Client: The target is bacterial 6-phosphofructokinase isozyme 2: MTAIFTLTLAPSLDSATVTAQIYPEGKLRCTSPIFEPGGGGINVARAIVHLGGHATAIFPVGGATGQHLRDLLLEEHVTVDTVEAKDWTRQNLHVHTESTGEQYRFVMPGAALTDDEFLQLEQKALAFIAAIFWRSAVACRRALIPKSFVS

The starting minibinder is: MDEEEEAEEIIDEVEKAAEEDDDDDLFLLAVFKLGDEPDQVIVFVDFDDDDDDAEELAEYFEEVFKEAFEEILKEFKDKGFFFFFESKTRKKR

The two are predicted to dock like this:
Amino acid sequence: MTAIFTLTLAPSLDSATVTAQIYPEGKLRCTSPIFEPGGGGINVARAIVHLGGHATAIFPVGGATGQHLRDLLLEEHVTVDTVEAKDWTRQNLHVHTESTGEQYRFVMPGAALTDDEFLQLEQKALAFIAAIFWRSAVACRRALIPKSFVS
Amino acid sequence: MDEEEEAEEIIDEVEKAAEEDDDDDLFLLAVFKLGDEPDQVIVFVDFDDDDDDAEELAEYFEEVFKEAFEEILKEFKDKGFFFFFESKTRKKR
């Protein structure tokens, strides 16, 4: 059995929009945004699921943006294992320009994790590894007990 | 289908997906396999590219995962066991 998890320490809720052109010092009219999950590990997990595999995405969520991120992943049938974080999940803005076909990416810094939040994420990652091999370890240690996996 | 060939395709797709869209992110990819058992765990950790400590965090998680796997290996000491891990930096070009 191949088990896959990803851990994203600085996930984001991304907004994608379109404008005619980028220029300084004025209001730029954009289309209504599309919201997308962000974060490298999250997007790896999405790619695996889209290929027909299974992956568990481990990441912190904070505030309304974190809730929205988690909901987007659940809608895509990605298995999530989240840690509640004090600070809101960061947002990124992606703007496509019709005039040039160019994309502008406004990337915000990740939310700071408390030591406790970091440890909870680490513990989830370690528990995932242990659960896969603990099943095998338990079967081996209990080989002398009639109630093995063979029941 | 051959489970080794299928696993290698998954690892390749993980690496490919990791190299898309995120600028200058550091990631850790680790594969933990227990001897000739079919069970394996593929681990992908993504680090914030704005974190000056990203390389130190990658080394930290690499050590944490190695220690965890060594504890697991004690349960299977009579089997030939191995693990494989890899750490990569993903950069915008």

Consultant: All structures and binding effects here come from computation, not measurement.

Client: Round one puts histidine in place of the binder's Asp46. What happens?

Consultant: Asp46 makes backbone hydrogen bonds with target Leu7 and Leu9 and also bonds to Gly40. Predicted binding is reduced. Histidine loses the Leu9 bond, perhaps because its ring fits poorly beside the target's glycines.

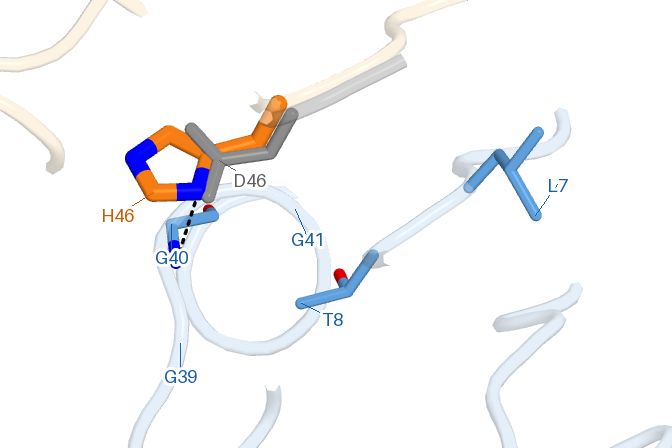
Histidine (orange) in place of Asp46 (gray), with target Leu7, Thr8 and Gly39 to Gly41 (blue). Each close-up shows one of several predicted models, with close polar atoms joined by dashes; the text follows the consensus of the predictions, so the two can differ.

Client: What about valine in place of Gln40?

Consultant: Gln40 pairs with the target backbone at Met1 and Ala3 and hydrogen-bonds to Thr2. The mutation reduces predicted binding. Valine keeps the pairing but loses Thr2, which probably needs a longer, polar partner.

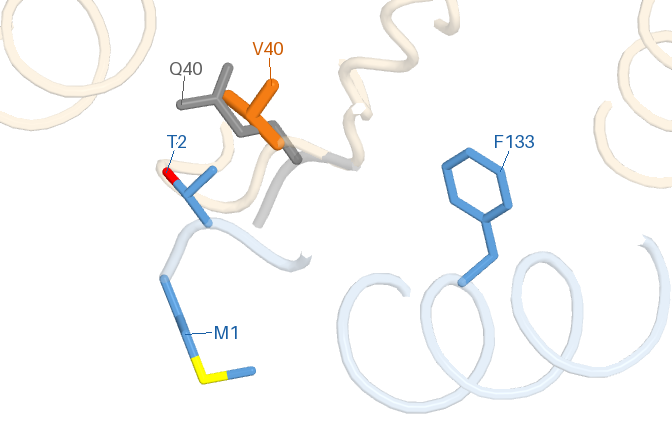
Valine in place of Gln40, with target Met1, Thr2 and Phe133.

Client: And aspartate in place of Glu13?

Consultant: Glu13, in the binder's first helix, rests against target Leu51. Predicted binding is essentially unchanged. The shorter acid still reaches Leu51, and the starting design remains the incumbent.

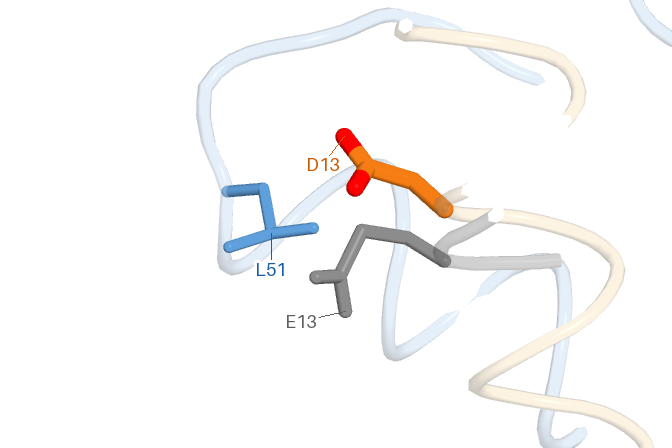
Aspartate in place of Glu13, with target Leu51.

Client: Isoleucine in place of Val14?

Consultant: Val14, on the same helix, touches target Ile48. Predicted binding is improved, making this the incumbent. Isoleucine also reaches target Val44, so its extra carbon probably fills out this hydrophobic patch.

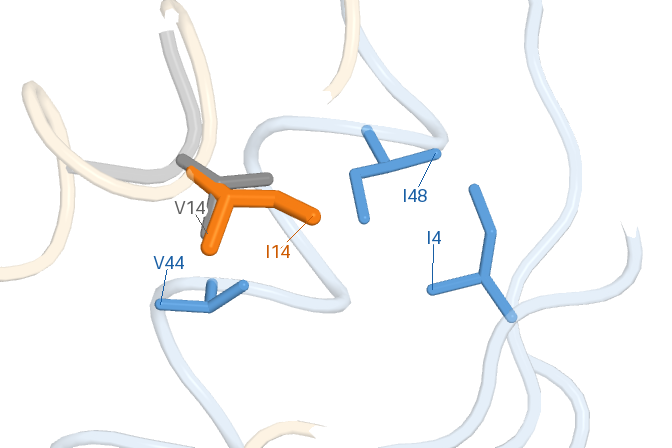
Isoleucine in place of Val14, with target Ile4, Val44 and Ile48.

Client: Next is glutamine in place of both Ile10 and Phe61.

Consultant: Ile10 touches target Ile4, while Phe61, in the second helix, meets target Leu7, Phe118 and Glu122. Predicted binding is greatly reduced. Both glutamines make contacts, but position 61 loses Leu7 and Glu122. Polar amides likely suit these greasy surfaces poorly, though neither mutation is isolated.

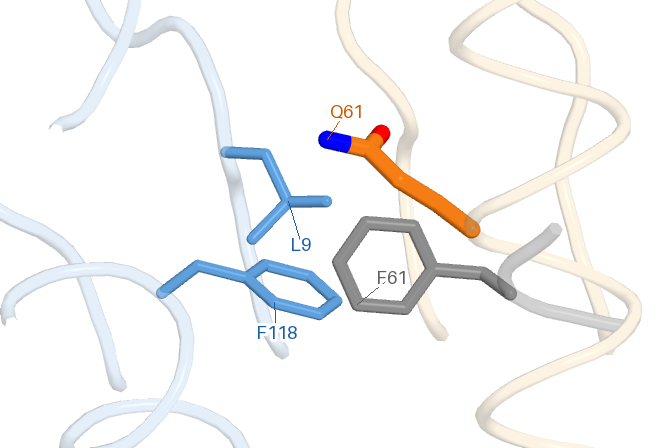
Glutamine in place of Phe61, with target Leu9 and Phe118 and the old binder overlaid on the new pose.

Client: Isoleucine in place of Asp39, glutamine in place of Leu57 and leucine in place of Ile72?

Consultant: On the target, Asp39 bonds to Met1's backbone, Leu57 touches Phe118 and Ile72 touches Phe133. Predicted binding is improved, and all three join the incumbent. Ile39 lies against Met1, Gln57 makes only glancing contact, and Leu72 adds target Ile129 and Ala130. Broader hydrophobic contact may explain the shared gain.

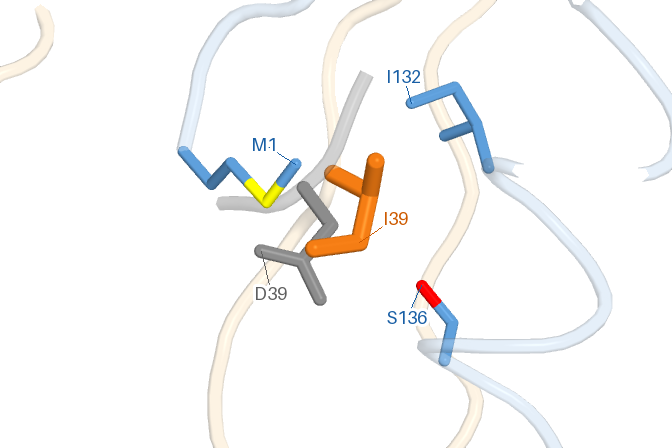
Isoleucine in place of Asp39, with target Met1, Ile132 and Ser136.

Client: Glutamine in place of Pro38, with leucine in place of Gln40?

Consultant: Both original residues pair with the backbone of target Met1, and Gln40 also bonds to Thr2 and Ala3. This round sharply reduces predicted binding. The pairing survives, but leucine cannot hydrogen-bond to Thr2, a plausible cause.

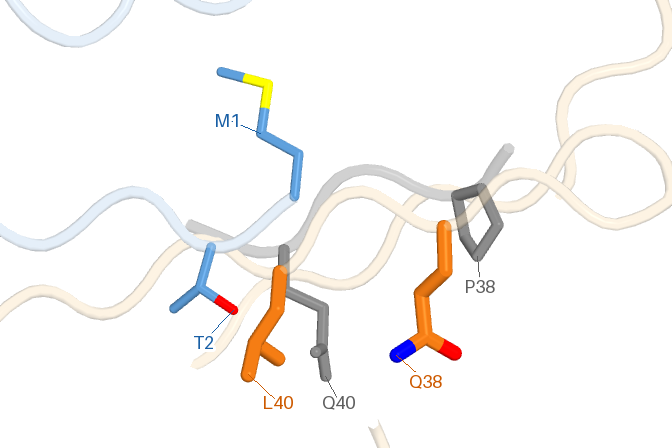
Glutamine in place of Pro38 and leucine in place of Gln40, with target Met1 and Thr2.

Client: Alanine in place of Asp21, and glycine in place of Asp46?

Consultant: Both aspartates bond to the backbone of target Gly40, Asp21 from a loop. Predicted binding is greatly reduced. Those bonds vanish, as does the pairing with target Leu9, and the binder shifts. Flexible glycine may also loosen the strand.

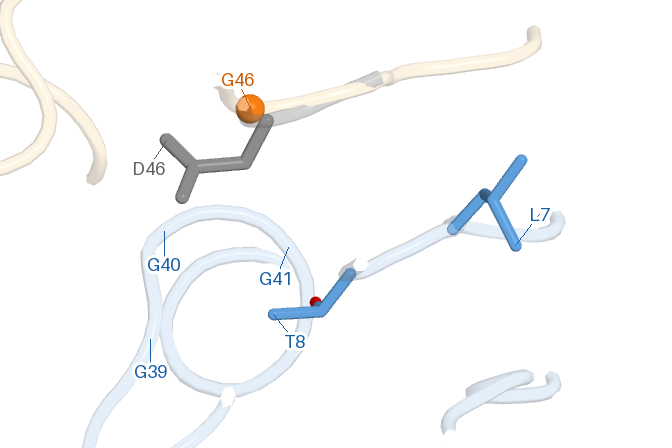
Glycine in place of Asp46, with target Leu7, Thr8 and Gly39 to Gly41.

Client: What does leucine in place of Gln40 do alone?

Consultant: Gln40 holds target Thr2 alongside its backbone pairing. Predicted binding is strongly reduced. Leucine loses Thr2 and several first-helix contacts slip, so this mutation could account for the earlier pair's result.

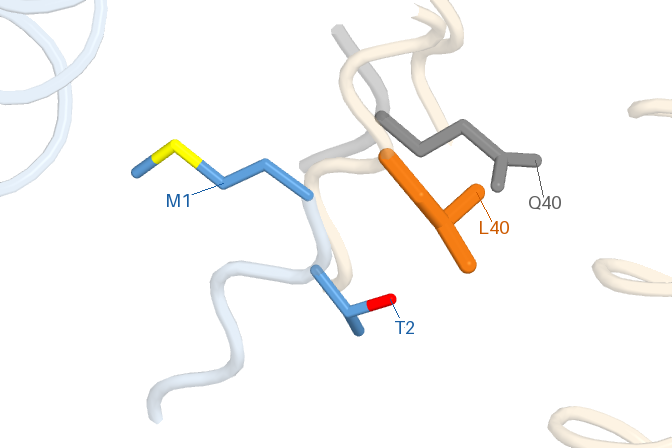
Leucine in place of Gln40, with target Met1 and Thr2.

Client: Asparagine in place of Asp25, with glutamine in place of Pro38?

Consultant: Asp25 has no lasting target contact, and Pro38 pairs with target Met1. The combination improves predicted binding and becomes the incumbent. Neither position changes partners, and contacts elsewhere are both gained and lost, leaving no clear explanation.

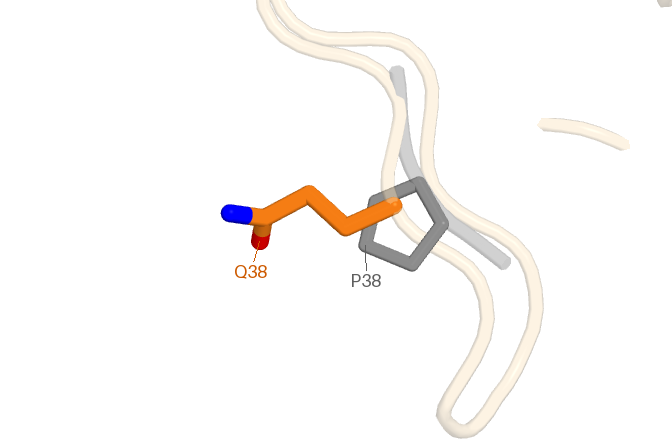
Glutamine in place of Pro38, with no target residue near enough to draw.

Client: And leucine in place of Gln40 on this incumbent?

Consultant: Gln40 still bonds to target Met1, Thr2 and Ala3. Predicted binding is again reduced. Leucine touches Thr2 here without bonding to it, suggesting that contact alone is not enough.

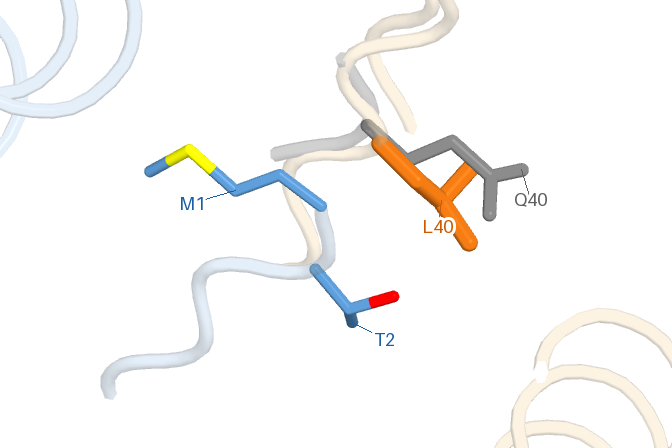
Leucine in place of Gln40, beside target Met1 and Thr2.

Client: Tryptophan in place of Glu37?

Consultant: Glu37 forms a salt bridge with target Arg141. Predicted binding stays about the same, so the incumbent stands. Tryptophan lies against target Cys140 and Ala143, perhaps offsetting the lost bridge.

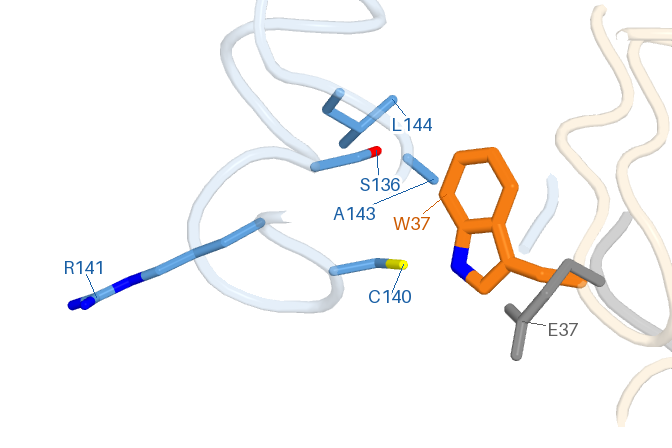
Tryptophan in place of Glu37, with target Cys140, Arg141 and Ala143.

Client: Aspartate in place of Glu9, threonine in place of Val41 and histidine in place of Asp46?

Consultant: On the target, Glu9 grazes Leu51, Val41 touches Ile132, and Asp46 bonds to Leu7, Leu9 and Gly40. Predicted binding is greatly reduced, and the binder shifts. Asp9 loses steady contact, Thr41 only brushes its hydrophobic neighbors, and His46 loses the Gly40 bond. Any of these could contribute.

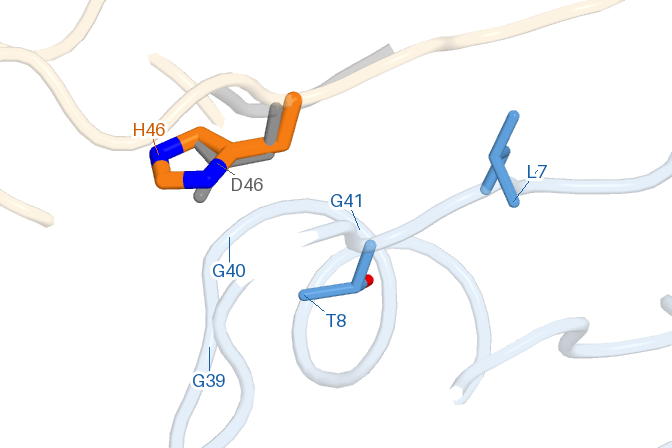
Histidine in place of Asp46, with target Leu7, Thr8 and Gly39 to Gly41.

Client: Leucine in place of Phe65?

Consultant: From the second helix, Phe65 reaches target Phe5, Ala125, Leu126 and Ile129. The reduction in predicted binding is large. Leucine merely skims Ile129 and the binder moves, suggesting that it takes the larger ring to span the target's strand and helix.

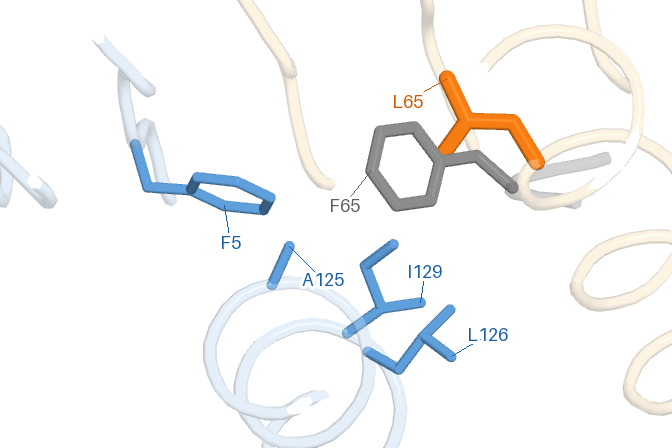
Leucine in place of Phe65, with target Phe5, Ala125, Leu126 and Ile129.

Client: Valine in place of Glu13, with isoleucine in place of both Asp50 and Phe61?

Consultant: On the target, Glu13 touches Leu51, Asp50 grazes Pro109, and Phe61 meets Leu7 and Phe118. Predicted binding is much reduced. Val13 adds target Ala47 and Ile50 settles against Pro109, but Ile61 loses Leu7. The missing ring is a plausible, unproven cause.

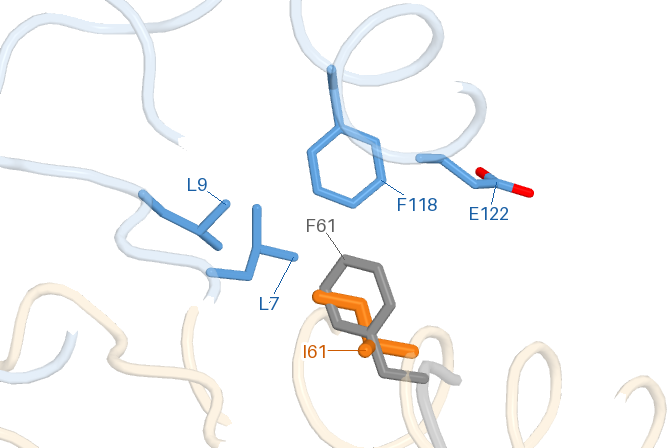
Isoleucine in place of Phe61, with target Leu7, Leu9, Phe118 and Glu122.

Client: Arginine in place of Glu75?

Consultant: Glu75, in the second helix, leans on target Phe133. Predicted binding is effectively unchanged, and the incumbent stays. Arginine keeps that contact, so the sign of the charge seems unimportant.

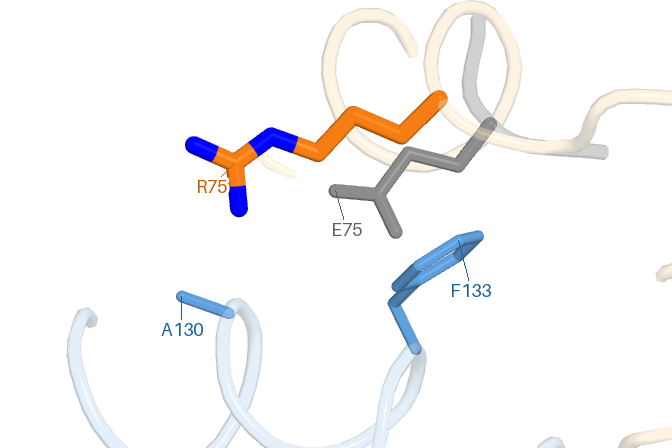
Arginine in place of Glu75, with target Ala130 and Phe133.

Client: Tyrosine in place of both Glu13 and Phe69, and isoleucine in place of Glu75?

Consultant: The original residues touch target Leu51, Ile129 and Phe133, respectively. Together the mutations reduce predicted binding. Tyr13 adds target Ala47, but the binder shifts and Tyr69 and Ile75 lack steady contacts, possibly loosening the second helix's hold.

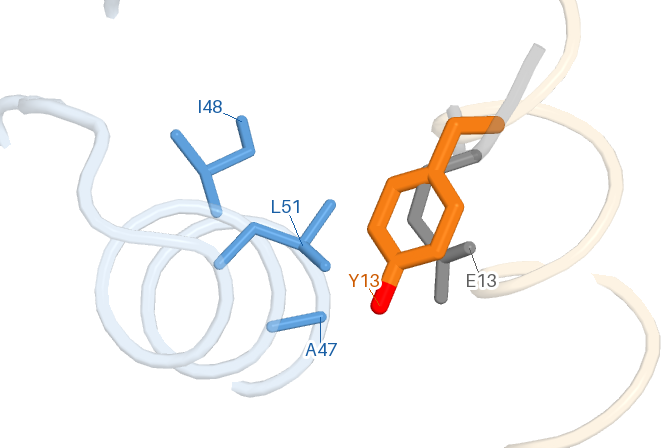
Tyrosine in place of Glu13, with target Ala47, Ile48 and Leu51.

Client: Alanine in place of Val45?

Consultant: Val45, on the pairing strand, sits against target Leu7. Predicted binding is greatly reduced. Alanine still touches Leu7, so that contact doesn't explain it, though the smaller side chain may leave a cavity.

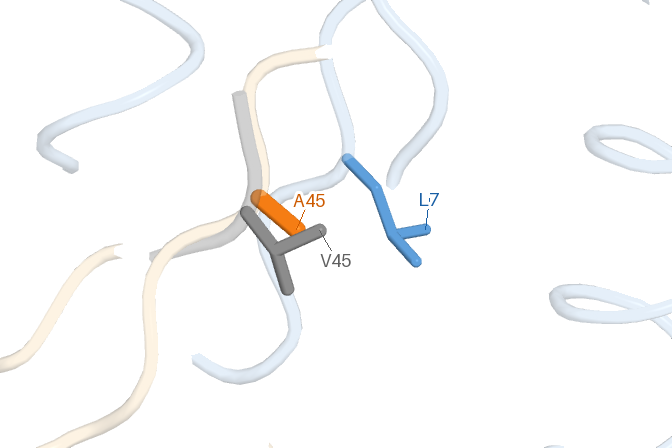
Alanine in place of Val45, with target Leu7.

Client: Which design comes out best overall?

Consultant: The incumbent from round ten, with predicted binding greatly improved over the start: MDEEEEAEEIIDEIEKAAEEDDDDNLFLLAVFKLGDEQIQVIVFVDFDDDDDDAEEQAEYFEEVFKEAFEELLKEFKDKGFFFFFESKTRKKR

It carries Ile14, Asn25, Gln38, Ile39, Gln57 and Leu72, and its interface is modelled with confidence.

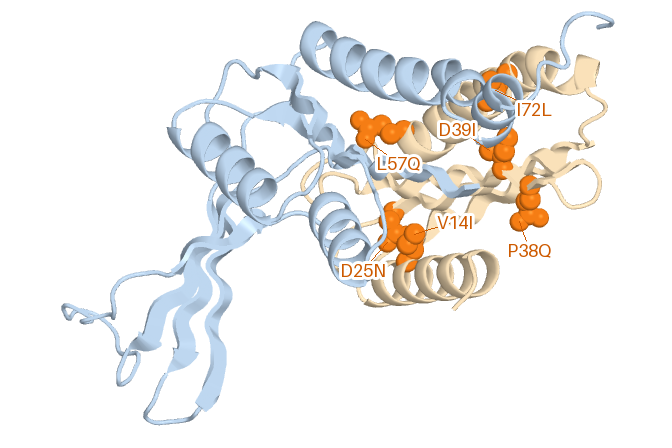
The final complex, with the target pale blue, the binder pale orange and side chains that differ from the start as orange spheres.

Client: So what does this target want from a binder?

Consultant: The predictions favor a binder strand, residues 38 to 46, paired with the target backbone from Met1 to Leu9. Along it they prefer Gln40 for its hydrogen bond to target Thr2, the bulk of Val45 against target Leu7, and Asp46 beside target Gly40.

They also favor hydrophobic support from the binder's helices: Ile14 against target Val44 and Ile48, and aromatic Phe65 between target Phe5 and Ile129. Binder Phe61 and Leu72 look useful too, although that evidence comes from combined mutations.

Binder positions 13, 37 and 75 tolerate the single mutations tried. The predictions argue against making position 40 hydrophobic, putting histidine or glycine at 46, shrinking Val45 or Phe65, and probably removing the ring at 61.